A nanobody against a P-II family nitrogen regulator from Burkholderiales

The surface this nanobody covers on its target, a P-II family nitrogen regulator from Burkholderiales, is made of two helical stretches and a short piece of loop. Small nonpolar side chains lie there among charged glutamate and lysine residues. All the structures and binding effects described here are computed, and none has been measured.

Target sequence: MKEIKAVIGPQRLEGLYEVLRAVPGFPGMTVSRAEGYVGPSPQFKASIRDQITDHLPRVRLEMLVPDEVAEPLFEAVVKHVKAGAPGDSLVWMTEALRAAFVHKTV

Starting nanobody sequence: EVQLVESGGGLVQAGESLRLSCAASGSISDFIVLGWYRQPPGKQREGVAAILPGGSLAYAESVKGRFAISKANAKNTVYLQMNSLRPEDTAVYYCKVILPRASYWGQGTQVTVSS

The predicted pose of the binder on its target:
Amino acid sequence: MKEIKAVIGPQRLEGLYEVLRAVPGFPGMTVSRAEGYVGPSPQFKASIRDQITDHLPRVRLEMLVPDEVAEPLFEAVVKHVKAGAPGDSLVWMTEALRAAFVHKTV
Amino acid sequence: EVQLVESGGGLVQAGESLRLSCAASGSISDFIVLGWYRQPPGKQREGVAAILPGGSLAYAESVKGRFAISKANAKNTVYLQMNSLRPEDTAVYYCKVILPRASYWGQGTQVTVSS
């Protein structure tokens, strides 16, 4: 399995969930609240709001997906977040060497 | 704005086939997800089939091997071929198109499978 991780603006979460839940068999994701600190690099130019605060609210999400859909799902996430305002989303993928869903049966 | 119109639903006997169509009023070539959902009577809407970027296909386990999703970009149309239909496939079927900046639902088409 692969793990897809992202850090996005909170306003993007509902739309991203809509993309992910559109994939049959999507096992769900974990969402955490976070604070993002933007560096002074010209490649990551901040909005006017970013220029007057030292941190921004973010959400971090994590999901485990089957290998066969990992790349196309990663591209779907990237394509979704690119459509918004310029800036400050990160998406990356790692390999899970072992994974199990641990839930009750009955 | 893109409008989606489903067609091809109806009443059929178990074991028969139907083909659903979803015609889009605008281009769907830049899609993030092209999908079919269904809402069985008294249940929540559930995903049935999807096309992902790069052409990868995903299916609900209950329909694998029986249903096939496809698209025709030149016609801005998404299809769902439904073979070996069962009474539990009875639902309102919805087309959904997710584009980079917006998503759209169709109005739905009823599929009823009698035993």
């Amino acid at each position: 399995m692969k793990e897809i991780k992202a850090v996005i603006g909170p306003q993007r979460l509902e739309g991203l969930y809509e993309v992910l839940r559109a994939v049959p068999g999507f096992p769900g994701m974990t969402v955490s609240r976070a604070e993002g600190y933007v560096g002074p690099s010209p490649q990551f130019k901040a909005s006017i709001r970013d220029q007057i605060t030292d941190h921004l609210p973010r959400v971090r999400l994590e999901m485990l997906v089957p290998d066969e859909v990992a790349e196309p799902l990663f591209e779907a996430v990237v394509k979704h977040v690119k459509a918004g305002a310029p800036g400050d989303s990160l998406v990356w993928m790692t390999e899970a060497l072992r994974a199990a869903f641990v839930h009750k049966t009955v | 704005e893109v409008q989606l119109v489903e067609s091809g639903g109806g009443l059929v006997q178990a074991g028969e086939s139907l083909r659903l169509s979803c015609a889009a009023s605008g281009s769907i070539s830049d899609f993030i997800v092209l999908g079919w959902y269904r809402q069985p009577p008294g249940k929540q809407r559930e995903g049935v089939a999807a096309i992902l970027p790069g052409g990868s296909l995903a299916y609900a386990e209950s329909v694998k091997g029986r249903f096939a999703i496809s698209k025709a970009n030149a016609k801005n149309t998404v299809y769902l071929q439904m073979n070996s239909l069962r009474p539990e496939d009875t639902a309102v079927y919805y087309c959904k198109v997710i584009l980079p900046r917006a998503s759209y639902w169709g109005q739905g088409t009823q599929v009823t499978v009698s035993s």

Residues are numbered sequentially along each chain, not by an antibody scheme. In the starting model, the binder's CDR1 places Ile32 among the target's Val19, Ala76, Lys79 and His80. CDR2 covers the target's Val23, Pro72 and Glu75, while CDR3 reaches Glu18, Val19, Lys79 and Ala83. The binder's framework residue Tyr37 hydrogen-bonds to the backbone of the target's Ala22. Each round makes one or two replacements in the reference, which is the best design so far and initially the starting sequence.

Round 1 makes S56N in CDR2 and P100N in CDR3, and the variant, set against the reference, is a weaker predicted binder. In the reference, the binder's Ser56 rests on the target's Pro72 and its Pro100 on Lys79. The variant cannot be placed reliably, so its contacts are unknown. Losing proline may loosen CDR3, but the two replacements cannot be judged separately.

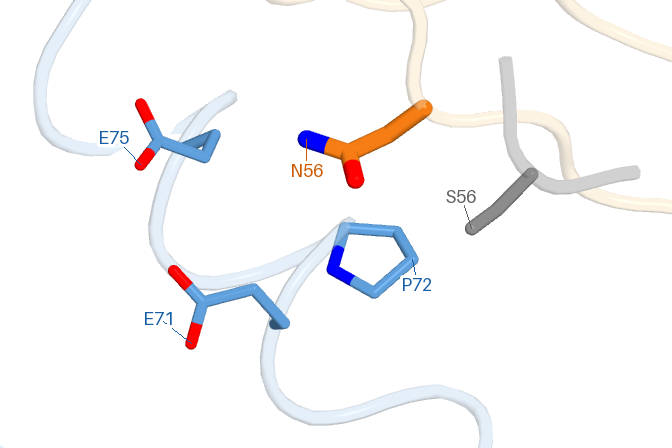
S56N near the target's Glu71, Pro72 and Glu75, with the old side chain gray, the new one orange and target residues blue, as in all the close-ups. These views use one predicted model apiece and draw its polar contacts as dashes; the text follows the consensus of the predictions, so the two can differ.

Round 2 pairs D30S with F31I in CDR1, a form predicted to perform far worse than the reference. The binder's Asp30 and Phe31 both hydrogen-bond through their backbones to the target's Lys79, and Asp30 adds a salt bridge. No dependable binding mode emerges for the variant. Serine gives up the charge, and the branched isoleucine could reshape the loop, so either may contribute.

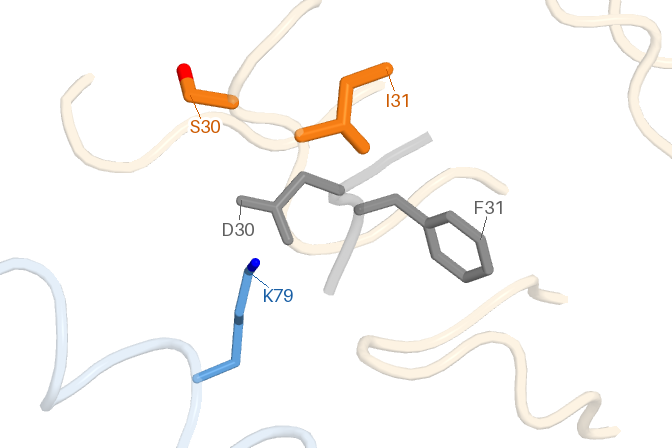
D30S and F31I with the target's Lys79.

Once round 3 makes L52D in CDR2 and I98W in CDR3, the binder is expected to grip the target far more loosely than the reference does. Its Leu52 lies against the target's Val23 and Pro72, and its Ile98 against Glu18 and Val19. The variant's placement is uncertain. A charge on a nonpolar patch and a bulky ring against a helix are both plausible liabilities.

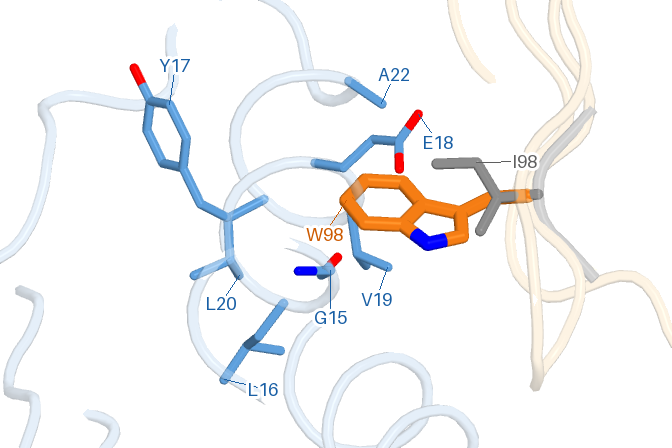
I98W laid onto the reference's pose, with the target's Gly15 through Leu20 and Ala22.

Round 4 tries R101S in CDR3, and the variant is computed to be about equivalent to the reference. The binder's Arg101 touches the target's Ala83 and hydrogen-bonds to its backbone, whereas serine keeps no lasting contact. The backbone bond from the binder's Asp30 to the target's Lys79 also disappears. These contacts seem to be worth little, and the reference stays as it is.

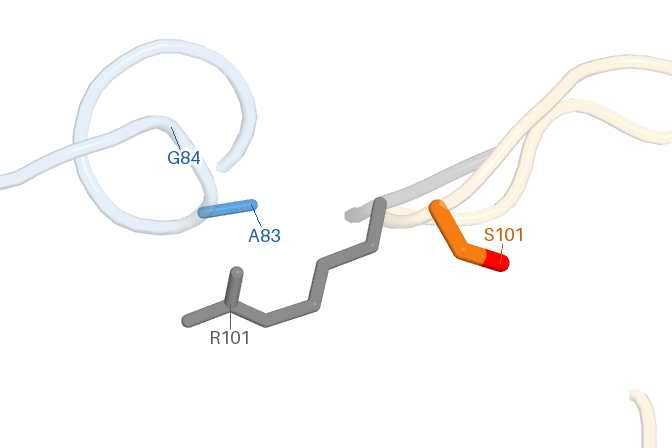
R101S beside the target's Ala83 and Gly84.

Round 5 combines D30E in CDR1 with I98S in CDR3, and this form performs worse than the reference in the prediction. Its position on the target is unresolved. Glutamate keeps the charge with which the binder's Asp30 pairs with the target's Lys79, but on a longer arm. Serine is too small and polar to cover the target's Glu18 and Val19 as Ile98 does. Lost cover is a reasonable explanation, though it is not isolated.

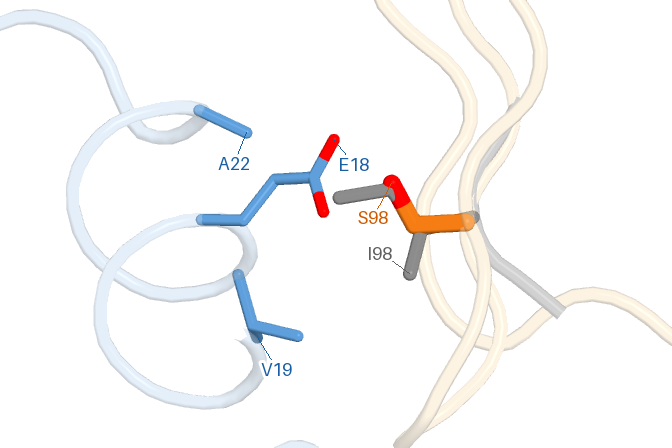
I98S laid onto the reference's pose, with the target's Glu18, Val19 and Ala22.

With V33F made in CDR1 in round 6, the predicted grip is far looser than that of the reference. The binder's Val33 sits against the target's Ala22, and with phenylalanine there the model finds no convincing fit. This replacement acts alone, and the likely reading is that the space beside the helix cannot take an aromatic ring.

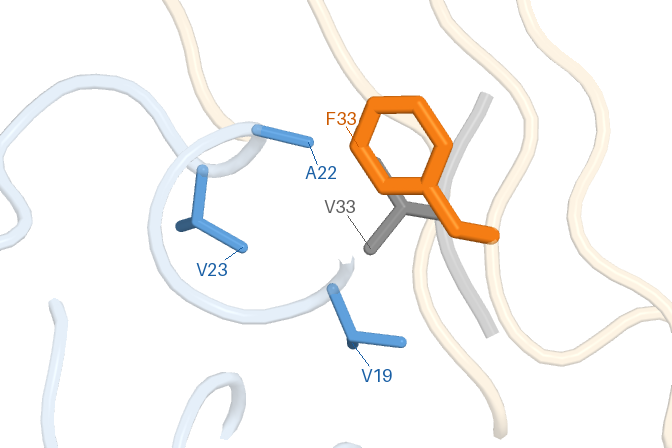
V33F with the target's Val19, Ala22 and Val23.

Round 7 makes L52R in CDR2, giving a far weaker predicted binder than the reference. The binder's Leu52 covers the target's Val23 and Pro72, while the arginine variant has no trustworthy placement. Arginine is long and costly to strip of water. Together with the aspartate in round 3, it suggests that this nonpolar patch resists a charge of either sign.

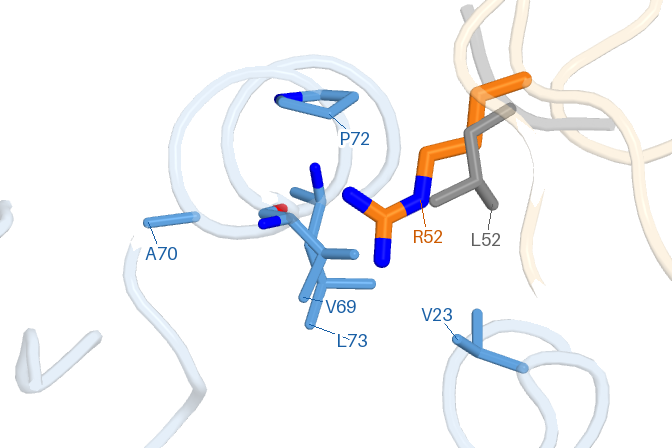
L52R laid onto the reference's pose, with the target's Val23, Val69, Ala70, Pro72 and Leu73.

Round 8 brings I32W in CDR1 together with P53F in CDR2, and the modelled performance is far worse than that of the reference. The binder's Ile32 nestles among the target's Val19, Ala76, Lys79 and His80, and its Pro53 lies on Glu75 and Ala76. The variant settles into no clear pose. Either large ring could plausibly hold the binder away from the helices.

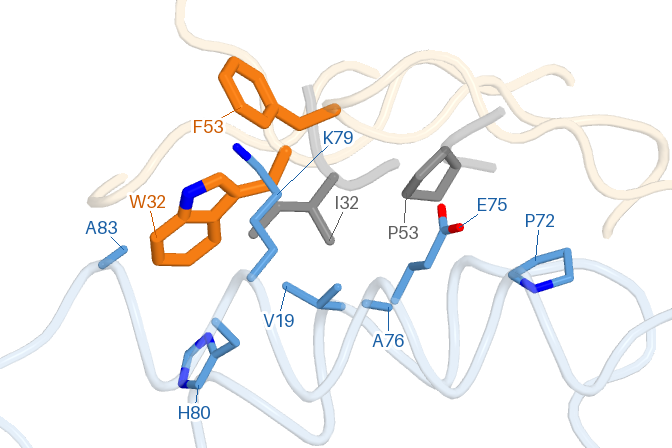
I32W and P53F with the target's Val19, Pro72, Glu75, Ala76, Lys79, His80 and Ala83.

After P100S in round 9, the binder is expected to hold the target about as tightly as the reference does. Pro100 of CDR3 leans on the target's Lys79, while serine only grazes Ala83. The binder also loses the Asp30 backbone bond to Lys79, the Val33 contact with Ala22 and the Lys96 salt bridge to Glu18. These losses do not explain an even result, but proline is evidently dispensable in the model. The reference is unchanged.

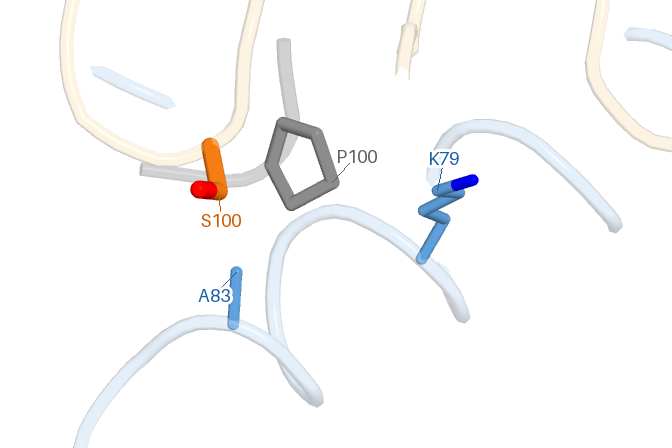
P100S with the target's Lys79 and Ala83.

Round 10 makes L57I in CDR2, and the variant is a stronger predicted binder than the reference. Neither leucine nor isoleucine keeps steady contact with the target, so the contacts do not explain the gain. Branching nearer the backbone might steady CDR2. L57I is carried forward, and in the new reference the binder's Pro53 rests on the target's Lys79 while its Pro100 just brushes Ala83.

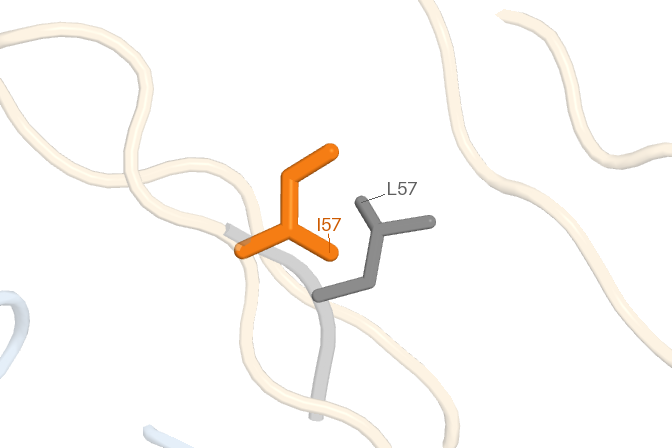
L57I, with no target residue near enough to be drawn.

Round 11 pairs F31Y in CDR1 with P100Y in CDR3, a form computed to perform far worse than the reference. The binder's Phe31 bonds to the target's Lys79 through its backbone, and its Pro100 only skims Ala83. The variant yields no reliable complex. Tyrosine adds just a hydroxyl at position 31 but considerable bulk at 100, and the result does not say which matters.

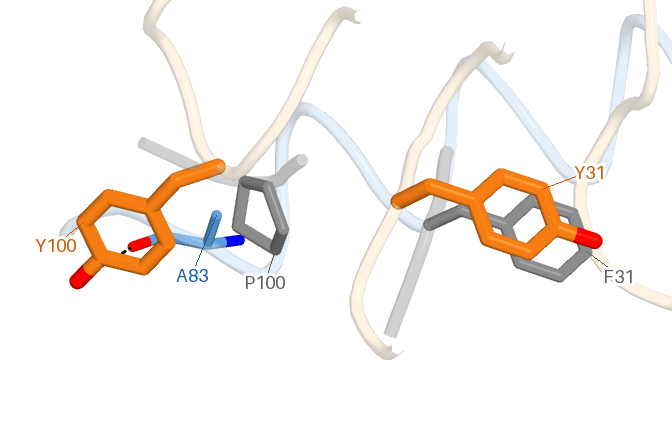
F31Y and P100Y with the target's Ala83.

Once round 12 makes L52F and P53A in CDR2, the expected grip is far looser than that of the reference. The binder's Leu52 meets the target's Val23 and Pro72, its Pro53 meets Lys79, and the variant's contacts cannot be established. Phenylalanine is nonpolar but may be too broad for the patch, while alanine removes the ring that restrains the loop.

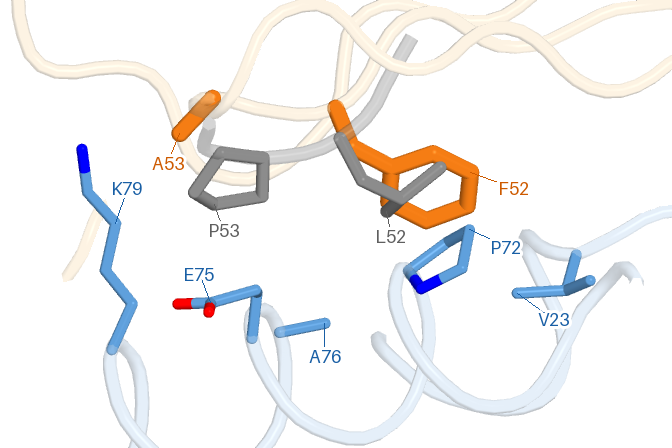
L52F and P53A with the target's Val23, Pro72, Glu75, Ala76 and Lys79.

Round 13 combines I32W in CDR1 with P100V in CDR3, and the variant is predicted to be a far weaker binder than the reference. It has no credible placement to compare with the fit of the binder's Ile32 among the target's Val19, Ala76, Lys79 and His80, or Pro100's light touch on Ala83. Tryptophan has now accompanied two large losses with different partners, which makes crowding at position 32 the leading suspect without proving it.

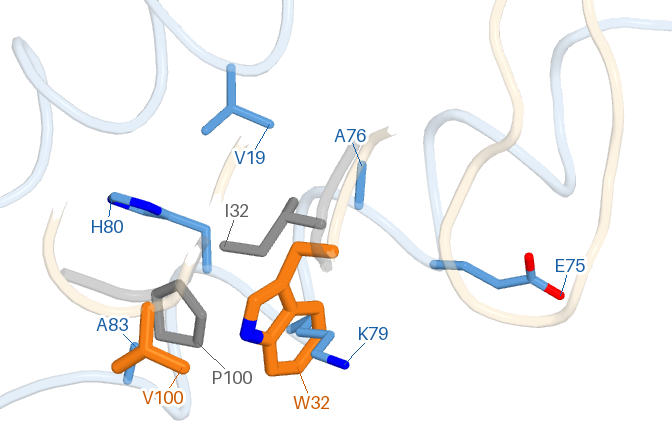
I32W and P100V laid onto the reference's pose, with the target's Val19, Glu75, Ala76, Lys79, His80 and Ala83.

Round 14 tests I32N in CDR1, and this form is predicted to perform worse than the reference. Asparagine still touches the target's Val19 but gives up isoleucine's contacts with Ala76, Lys79 and His80. The binder's Val33 gains contact with Val19, while its Asp30 loses the backbone bond to Lys79. A polar amide seems a poor substitute for a hydrocarbon that spans both helices.

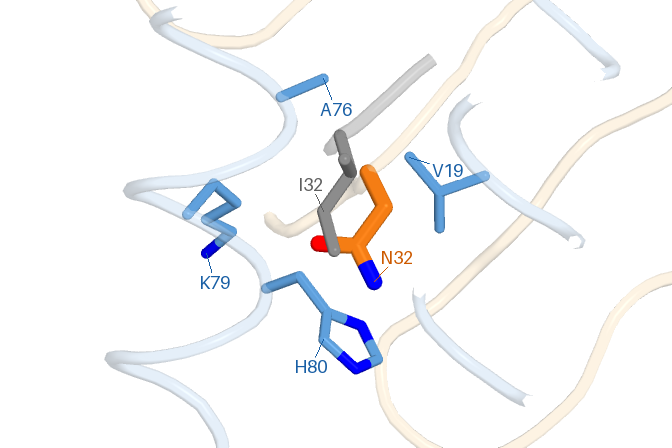
I32N with the target's Val19, Ala76, Lys79 and His80.

With V33I in CDR1 and L52T in CDR2, the binder of round 15 is expected to grip the target more tightly than the reference does. Its residue 33 moves from the target's Ala22 to Val23. Thr52 gives up leucine's contact with Val23, keeps Pro72, and both touches and hydrogen-bonds to Glu75. The binder's Ser56 gains contact with the target's Glu71 and its Ala58 with Pro72, while Asp30 and Phe31 lose their backbone bonds to Lys79.

The replacements look complementary, since isoleucine takes over the nonpolar contact that the smaller threonine vacates, and threonine offers a hydroxyl to a carboxylate. Neither can be credited alone, and both enter the reference.

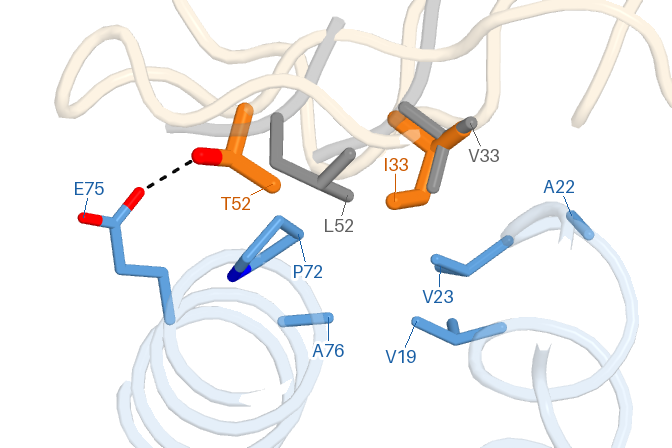
V33I and L52T with the target's Val19, Ala22, Val23, Pro72, Glu75 and Ala76.

Round 16 makes I33F in CDR1 and A58I in CDR2, giving a far weaker computed binder than the reference. The binder's Ile33 lies on the target's Val23 and its Ala58 on Pro72, and enlarging both leaves the pose in doubt. Phenylalanine at 33 was damaging alone in round 6, so it may account for the loss whatever isoleucine does at 58.

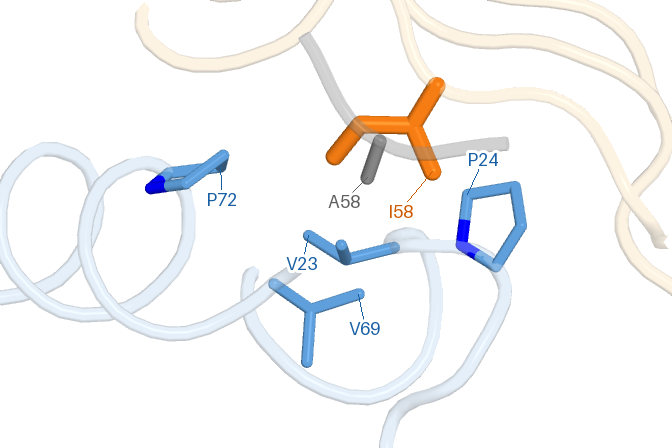
A58I with the target's Val23, Pro24, Val69 and Pro72.

Round 17 pairs G55N with S56N in CDR2, and the predicted performance is better than that of the reference. The binder's Gly55 grazes the target's Glu75, whereas Asn55 makes no lasting contact. Asn56 repeats what serine does, lying on the target's Glu71 and Pro72 and hydrogen-bonding to Glu75. The binder's Ile32 loses contact with the target's Val19, and its Ala50 with Pro24.

The contacts do not account for the gain, though asparagine often suits tight turns and may favor this loop shape. Both replacements are kept. S56N was also part of the loss in round 1, so that result probably reflects its partner or the earlier background.

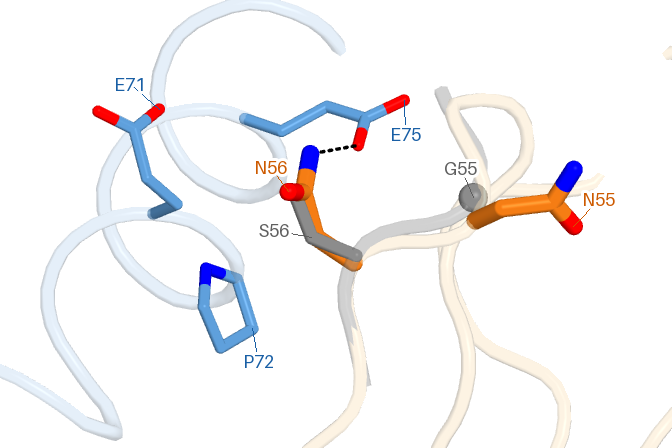
G55N and S56N with the target's Glu71, Pro72 and Glu75.

Once round 18 makes I32L in CDR1 and P53D in CDR2, the modelled grip is looser than that of the reference. The binder's residue 32 keeps the target's Lys79 but trades His80 for Val19. Asp53 forms a salt bridge with Lys79 where proline simply rested on it, and the binder's Ala50 regains the target's Pro24. An exposed salt bridge may be too weak to repay the loss of proline's rigidity or isoleucine's shape.

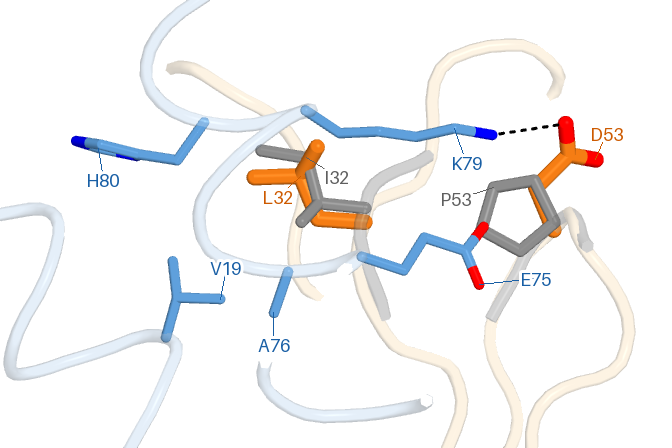
I32L and P53D with the target's Val19, Glu75, Ala76, Lys79 and His80.

Round 19 tries A58M in CDR2, and the variant is a far weaker predicted binder than the reference. The binder's Ala58 touches only the target's Pro72, while methionine also reaches Val23 and Val69. Elsewhere, the binder's Asp30 regains its salt bridge and Phe31 its backbone bond to the target's Lys79, and Ile32 returns to Val19. These added contacts do not explain the loss. The longer side chain may wedge the binder into a poorer fit, which would agree with A58I in round 16.

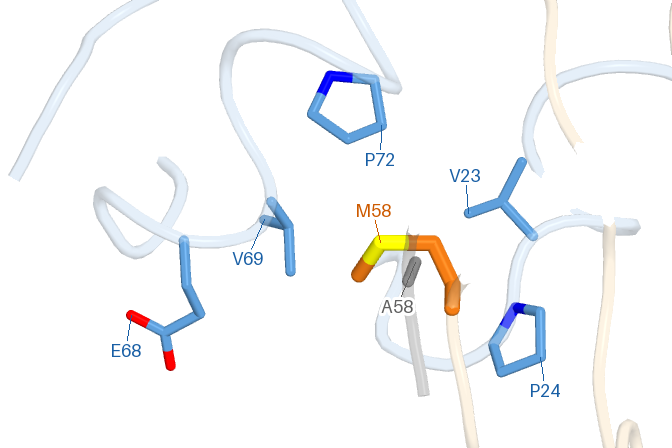
A58M with the target's Val23, Pro24, Glu68, Val69 and Pro72.

The best design overall is the reference from round 17, which carries V33I, L52T, G55N, S56N and L57I. It is predicted to bind far better than the starting nanobody, and its interface is modelled with confidence.

Final nanobody sequence: EVQLVESGGGLVQAGESLRLSCAASGSISDFIILGWYRQPPGKQREGVAAITPGNNIAYAESVKGRFAISKANAKNTVYLQMNSLRPEDTAVYYCKVILPRASYWGQGTQVTVSS

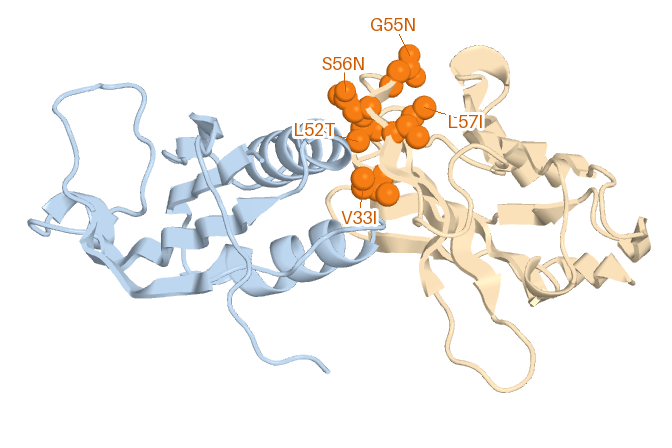
The whole final complex, with the target pale blue, the binder pale orange and the side chains that differ from the start as orange spheres.

The predictions favor a binder that lays compact side chains on the target's nonpolar surface and offers neutral hydrogen-bond donors to its Glu75. In CDR2, Thr52, Asn56 and the backbone of Gly54 bond to that glutamate, while Thr52, Asn56 and Ala58 cover the target's Pro72. Asn55 and Ile57 belong to the favored loop without steady target contacts of their own.

Medium-sized aliphatic residues suit the neighboring surface, with the binder's Ile32 on the target's Lys79 and His80, Ile33 on Val23 and Ile98 on Val19. The binder's Pro53 rests on the target's Lys79, and its Tyr37 holds Ala22. In the framework, Lys64 pairs with the target's Glu68 and Glu61 sits close to that like charge, but none of these framework residues has been varied. Binder positions 100 and 101 each tolerate serine.

The clearest things to avoid, each predicted to hurt as a single replacement, are phenylalanine at binder position 33, arginine at 52, methionine at 58 and asparagine at 32. Paired replacements also argue, less firmly, against large rings at 32, 52, 53, 98 and 100, aspartate at 52, serine at 98 and giving up Pro53. On this surface, the predictions favor a close, uncrowded fit over longer side chains that reach more of the target.